# Side-chain changes in a nanobody against an HxlR family regulator

Target, an HxlR family transcriptional regulator from Alphaproteobacteria: MLDIKPDPYAALCPSRQIIAVIGDKWSLLIIPLLLDGPMRNAELMRAIEGISQKMLTQTLKRLEDYNLVTRRDYGEVPPRVDYRLSPLGHSLAAVISSLDNWVIENFEDMTRKQSHA

Starting nanobody: EVQLVESGGGLVQAGGSLRLFCAASGFSIRLYFMAWLRQAPGKRREWVALINRGGKAAYAKSVKDRFTISRDNAKNTVSLQMNSLKPEDTAIYFCAKVIFYLGEREESWGQGTQVTVSS

The site was mostly helical. On one side, the target presented L28, L29, P32 and L33, bordered by charged K25, D36 and E49. On the other, target D100 and N101 adjoined the nonpolar V103, I104 and F107.

All structures and binding outcomes here were computed, and none had experimental support. Numbering is sequential along each chain, not by an antibody scheme, and residues are the binder's unless assigned to the target. Each mutant was made from the baseline, the best design up to that point, and its changes were discarded unless stated otherwise.

## E104W

E104 in CDR3 formed a salt bridge with target K25. Against the baseline, E104W was predicted to leave binding about unchanged. The tryptophan lay against target F107, so an aromatic contact may have compensated for the lost ion pair.

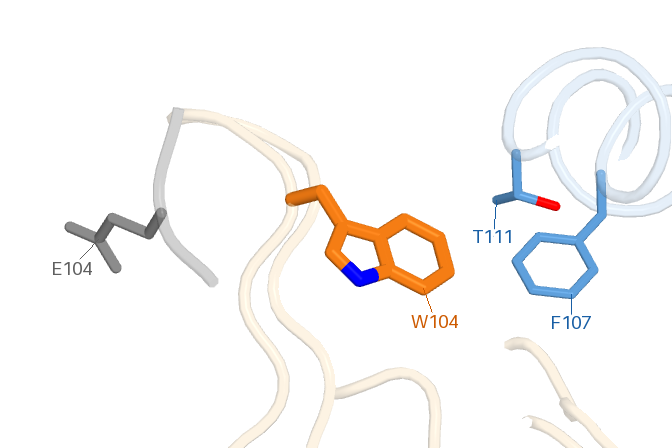
E104W near target F107 and T111, with the old binder laid onto the new pose (old side chain gray, new one orange, target residues blue). Dashes in these pictures mark polar contacts in a single prediction; the description keeps to bonds found in a majority of the models.

## Y101D/L102Q

In CDR3, Y101 rested on target L28, and L102 on target K25. Y101D/L102Q gave what was likely a poorer binder in the prediction. D101 met target K25 instead of L28, while Q102 only grazed that lysine. Lost nonpolar contact was a plausible cause.

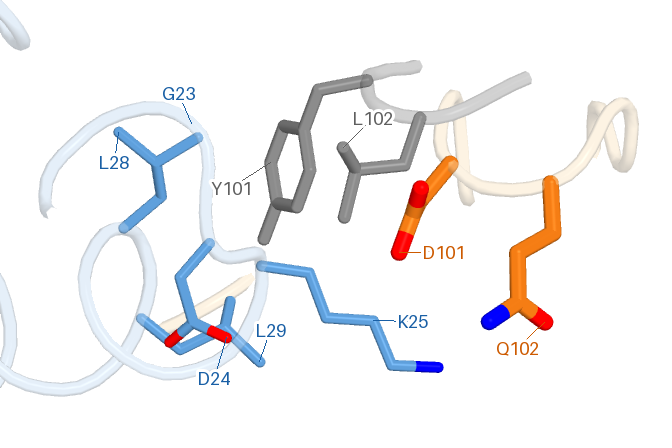
Y101D/L102Q with target K25, L28 and L29.

## L102F

L102, lying against target K25, was next changed alone. With L102F, the modelled binder appeared to hold the target about as tightly. The ring reached both target K25 and L28, but the extra contact brought no evident benefit.

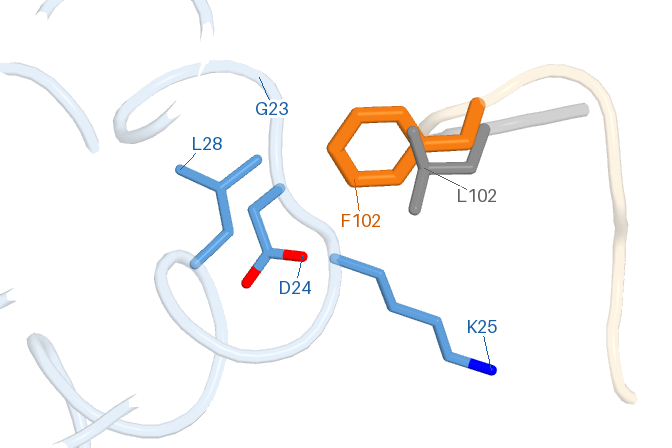
L102F with target G23, K25 and L28.

## F33H/L50I/R53Y

F33 in CDR1 touched target D100, V103 and I104. In CDR2, L50 covered target I104 and F107, while R53 engaged target P32, the L28 backbone and, through a salt bridge, D100. F33H/L50I/R53Y was predicted to weaken binding. Y53 still met target P32 and hydrogen-bonded to D100, but H33 kept only target D100, and I50 only target I104. Thinner coverage of the nonpolar patch may have been responsible.

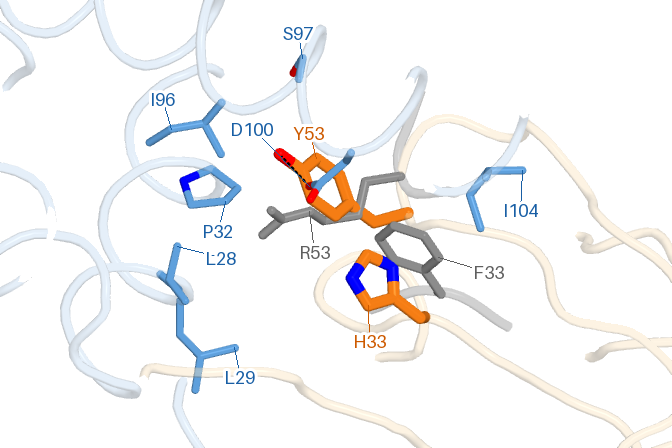
R53Y and F33H with target P32, D100 and I104.

## S28E

S28 in CDR1 sat against target A47. S28E was computed to be roughly on par with the baseline. Glutamate kept that contact and found no charged partner, which may explain the indifference.

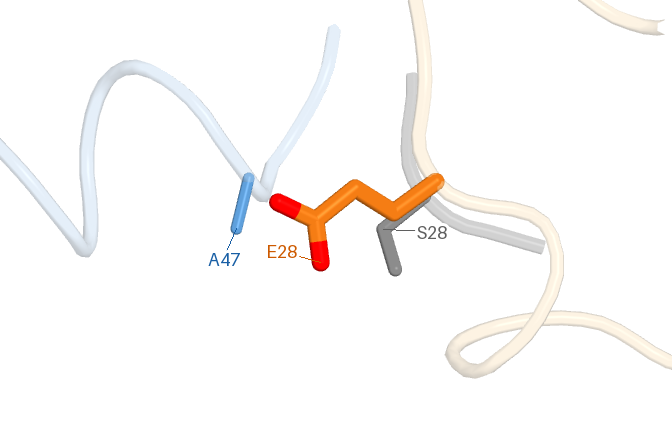
S28E beside target A47.

## R53Y/K56L

R53 paired with target D100, while K56, also in CDR2, lay along target N101 and I104 and paired with E105. With R53Y/K56L, the binder was expected to bind far less tightly. No reliable pose emerged, so the removal of both salt-bridging charges was only a possible explanation.

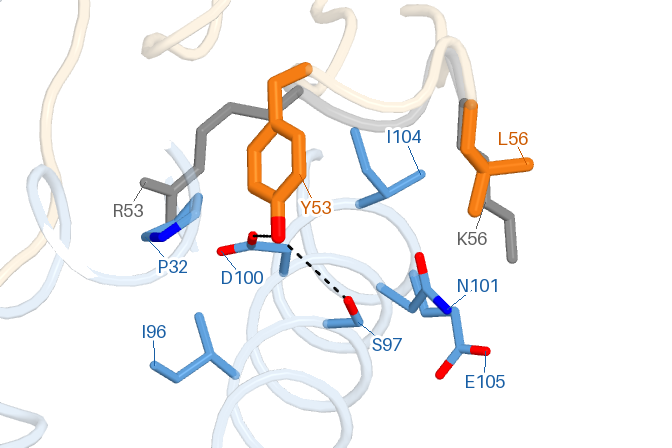
R53Y/K56L with target P32, D100, I104 and E105.

## K56R/E104L

K56 and E104 made salt bridges to target E105 and K25, respectively. K56R/E104L was predicted to make a better binder and became the baseline. R56 preserved the lysine's contacts, whereas L104 settled on target V103 and M110 and made a backbone hydrogen bond with target Q114. F100 lost contact with target V103 and F107, but W47 gained target T111 and A58 gained target F107. Broader coverage of this region probably helped, though neither change was tested alone.

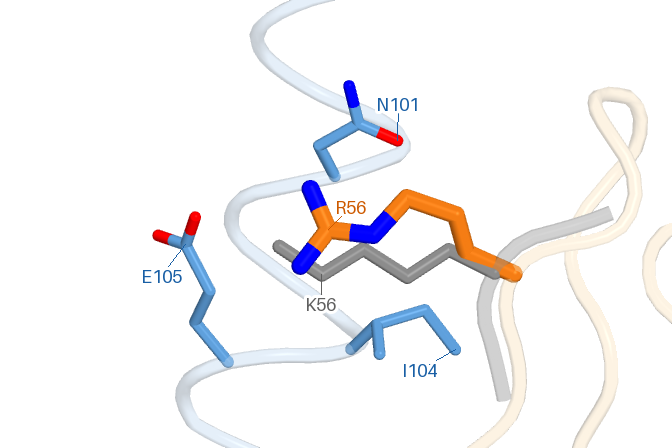
K56R with target N101, I104 and E105.

## L50D/R53E/Y59F

Within CDR2, L50 covered target I104 and F107, R53 paired with target D100, and Y59 brushed target F107. L50D/R53E/Y59F yielded a far poorer predicted binder, without a dependable pose. One carboxylate facing a nonpolar patch and another near an aspartate were likely liabilities.

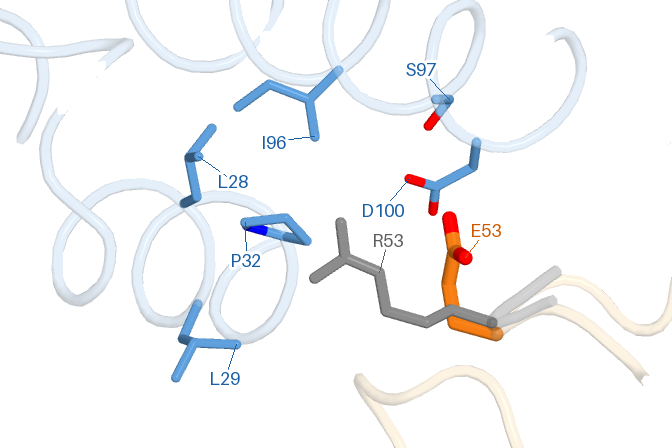
R53E, laid onto the earlier design's pose, with target L28, P32 and D100.

## Y59L/E107S

Y59 scarcely reached target F107, and E107 in CDR3 lay near the like charge of target E49. With Y59L/E107S, modelled binding appeared less tight. L59 skimmed target E108, S107 had no stable partner, and F27 lost target E49 while CDR3 contacts rearranged. Relieving repulsion should have helped, and the contacts did not clearly explain the decline.

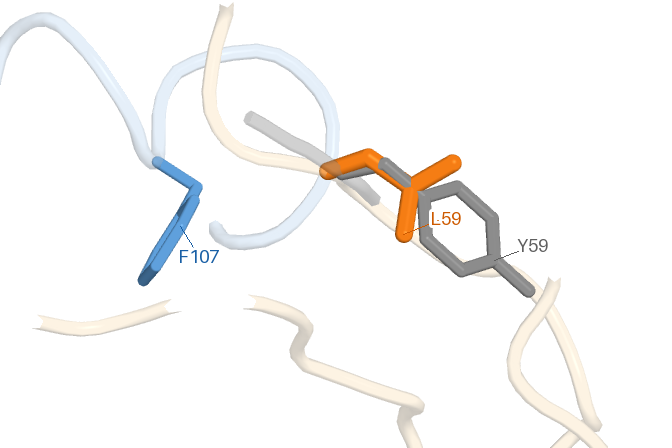
Y59L beside target F107.

## L31P/R53L/L104G

L31 in CDR1 touched target L33, A47 and I48. R53 engaged target L28, P32 and D100, and L104 met target V103, M110 and Q114. L31P/R53L/L104G was predicted to produce a far better binder, and all three changes were carried forward.

The pose shifted. P31 lay on target L29 and L33, L53 kept only target P32, and G104 made no lasting contact. Y32 gained a hydrogen bond to the backbone of target E49, K97 packed against that glutamate, and F33 recovered target I104. Smaller side chains may have let the binder seat better as a whole, but no single change could take the credit.

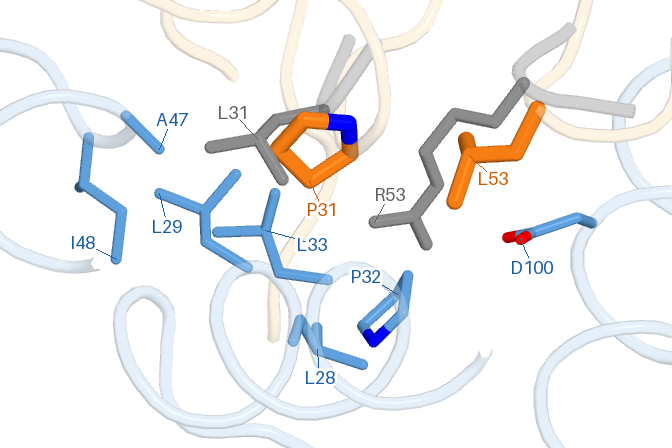
L31P and R53L with target L29, P32, L33 and D100.

## F33Y/I99V/Y101L

F33 spanned target D100, V103 and I104. In CDR3, I99 touched target K25 and L29, and Y101 touched the same lysine. F33Y/I99V/Y101L was computed to fall below the baseline. Y33 hydrogen-bonded to target D100 but left V103, V99 lost target L29, and L101 moved to target L28. L102 also lost its backbone bond to target G23. The new hydrogen bonds apparently did not repay these losses.

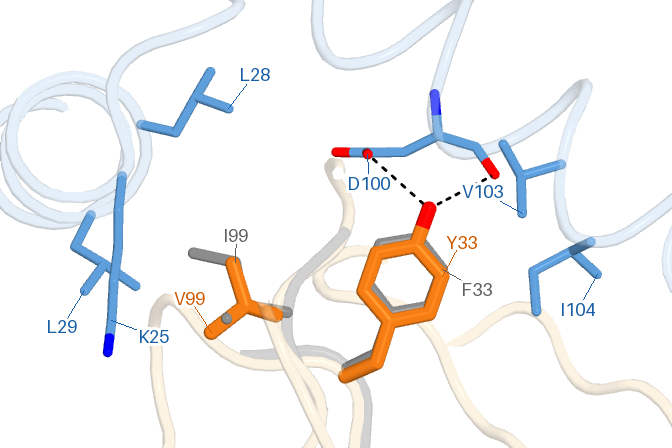
F33Y and I99V with target K25, L29, D100 and V103.

## R56V

R56 lay along target N101 and I104 and formed a salt bridge with E105. With R56V, the binder was predicted to bind more tightly, and this mutant became the baseline. Valine touched only target I104, while framework W47 and CDR3 R105 gained hydrogen bonds to the backbone of target T111. The salt bridge was evidently dispensable, and a compact nonpolar group may have allowed a closer fit elsewhere.

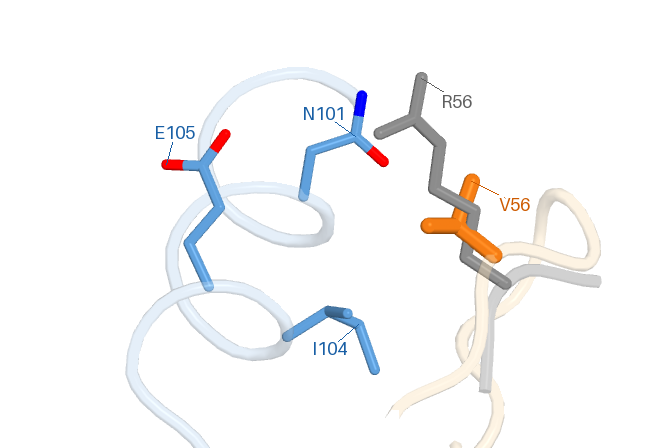
R56V with target N101, I104 and E105.

## G26I/L50K

G26 in CDR1 only just reached target R46, and L50 covered target I104 and F107. G26I/L50K was predicted to leave a far poorer binder, which could not be placed with confidence. Burying a charge on the nonpolar patch was a likely cost, although replacing glycine could also have strained CDR1.

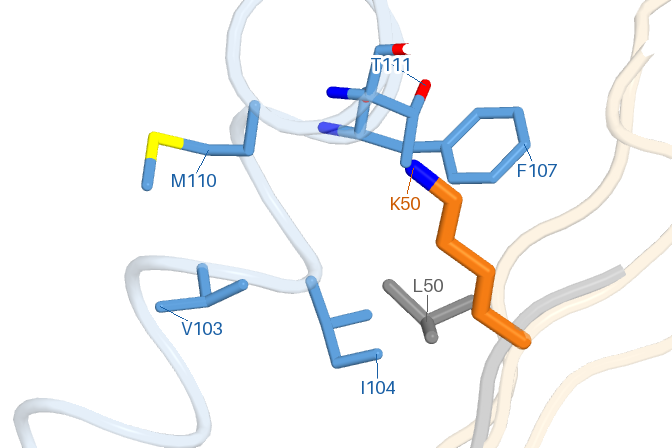
L50K, laid onto the earlier design's pose, with target V103, I104 and F107.

## S28W

S28 touched target A47, and their backbones shared a hydrogen bond. S28W gave a weaker binder in the computed comparison. Tryptophan kept these interactions and added target L33 and M39, but W47 and R105 lost their hydrogen bonds to the target backbone around T111. Bulk at one edge may have disturbed the fit at the other.

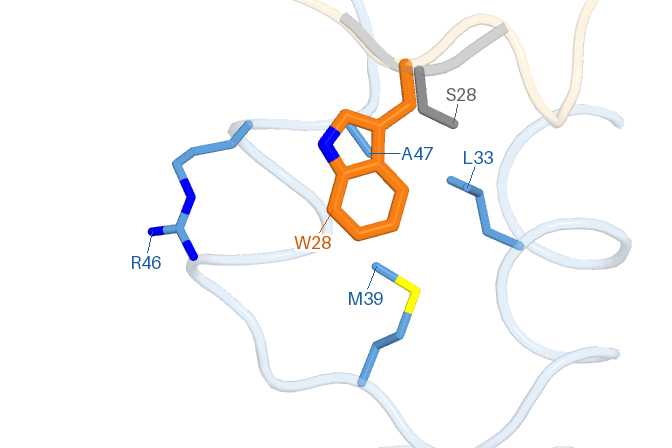
S28W with target L33, M39 and A47.

## V98I/Y101F/L102F

In CDR3, V98 had no consistent target contact, Y101 touched target K25, and L102 bonded backbone to backbone with target G23. With V98I/Y101F/L102F, modelled binding appeared far less tight. The local contacts survived and offered no explanation. Farther away, Y32 and W47 lost their hydrogen bonds to the target, perhaps because a bulkier loop altered the seating.

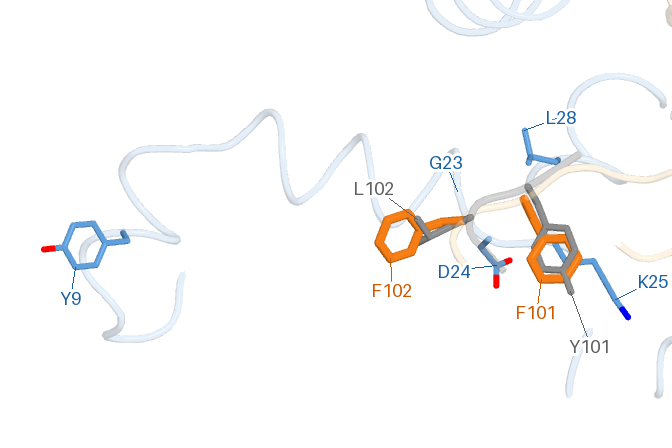
Y101F and L102F with target G23, K25 and L28.

## S28M/P31M

S28 held target A47, and P31 rested on target L29 and L33. Against the baseline, S28M/P31M was predicted to weaken binding greatly. M31 added target I48 and R30 gained hydrogen bonds, but M28 lacked the backbone bond to target A47. F27, Y32 and K97 all lost interactions with target E49, suggesting that the longer side chains displaced CDR1.

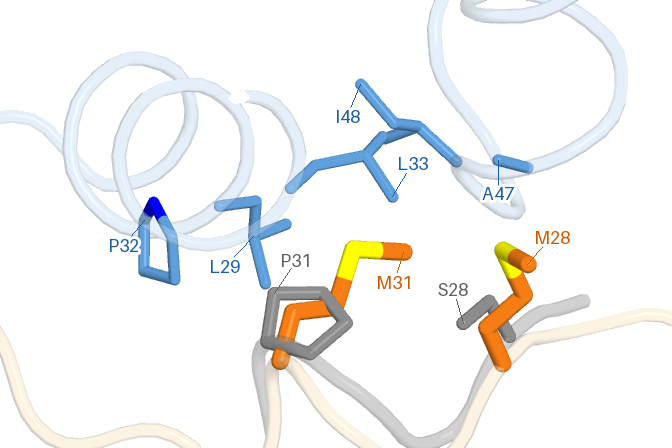
S28M/P31M with target L29, L33, A47 and I48.

## Y32T/A58L

Y32 in CDR1 touched target L29 and bonded to the backbone of target E49, while A58 in CDR2 met target F107. Y32T/A58L made what was likely a far poorer binder by prediction. L58 added target I104, but T32 hardly reached target L29, and W47 and N52 lost bonds to the target backbone. Threonine may have been too short, leucine too bulky, or both.

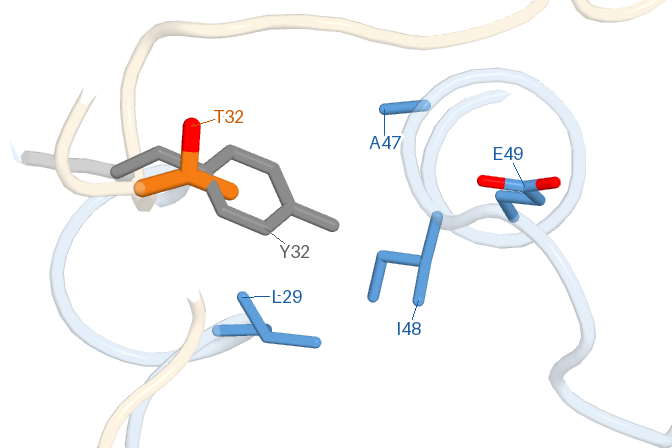
Y32T with target L29 and E49.

## N52L

N52 in CDR2 hydrogen-bonded to target N101 and the D100 backbone, and lay against target D100 and I104. With N52L, the binder was expected to bind far less tightly. Leucine kept the packing but not the hydrogen bonds, and F33 and L50 lost target I104. Because the two side chains are similar in size, this isolated change pointed to the amide as an anchor.

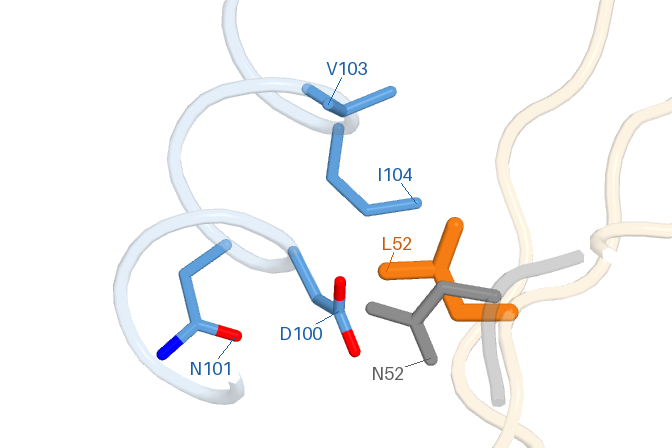
N52L with target D100, N101 and I104.

## L50R/F100Y/R105K

L50 covered target I104 and F107. In CDR3, F100 touched target V103 and M110, and R105 bonded to the backbone of target M110 and T111. L50R/F100Y/R105K was predicted to leave a far poorer binder, with no trustworthy pose. Charge at position 50 was again a plausible cause, though the CDR3 changes could have contributed.

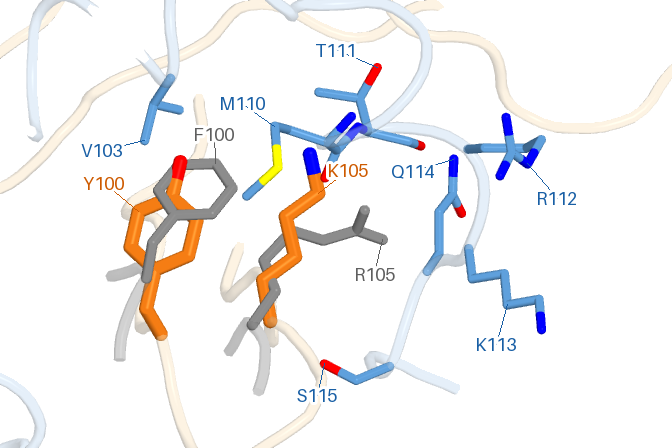
F100Y and R105K, laid onto the earlier design's pose, with target V103, M110 and T111.

## The resulting design

Best design overall: EVQLVESGGGLVQAGGSLRLFCAASGFSIRPYFMAWLRQAPGKRREWVALINLGGVAAYAKSVKDRFTISRDNAKNTVSLQMNSLKPEDTAIYFCAKVIFYLGGREESWGQGTQVTVSS

It differed from the start by L31P/R53L/K56V/E104G and was predicted to bind far better, with a confidently modelled interface.

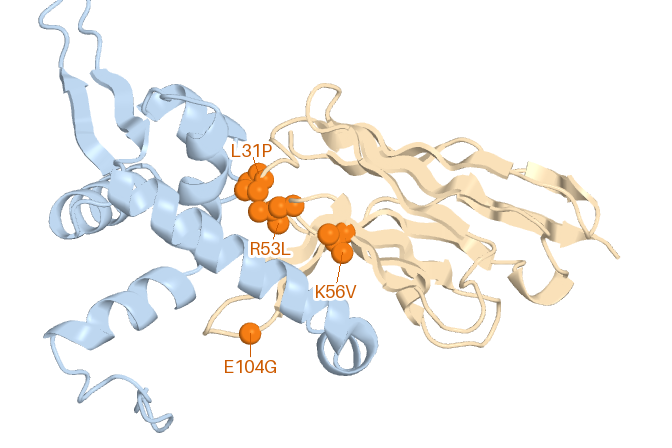
The final complex, with the target pale blue, the binder pale orange and side chains that differ from the start as orange spheres.

## What this target wants from a binder

The predictions favored nonpolar coverage of target V103, I104, F107 and M110, supplied by F33, W47, L50, V56, A58 and F100. They also favored modest hydrophobic side chains, P31 and L53, against target L29, P32 and L33, although these arrived together with G104.

The preferred polar contacts were largely hydrogen bonds to the target's backbone. The amide of N52 at target D100 and N101 had the clearest support. Y32 at target E49, and W47 and R105 at target T111, gained such bonds as the design improved and often lost them in poorer mutants. Salt bridges remained from R30, K97 and E106 to target D36, E49 and K25, respectively, but were not needed at binder positions 53, 56 or 104.

The predictions disfavored leucine at binder position 52 and tryptophan at 28. On the less direct evidence of combined changes, they also disfavored either charge at 50, tyrosine or glutamate at 53, a long side chain at 31 and a short one at 32. Added local contact was a poor guide to predicted affinity when it came at the expense of hydrogen bonds elsewhere.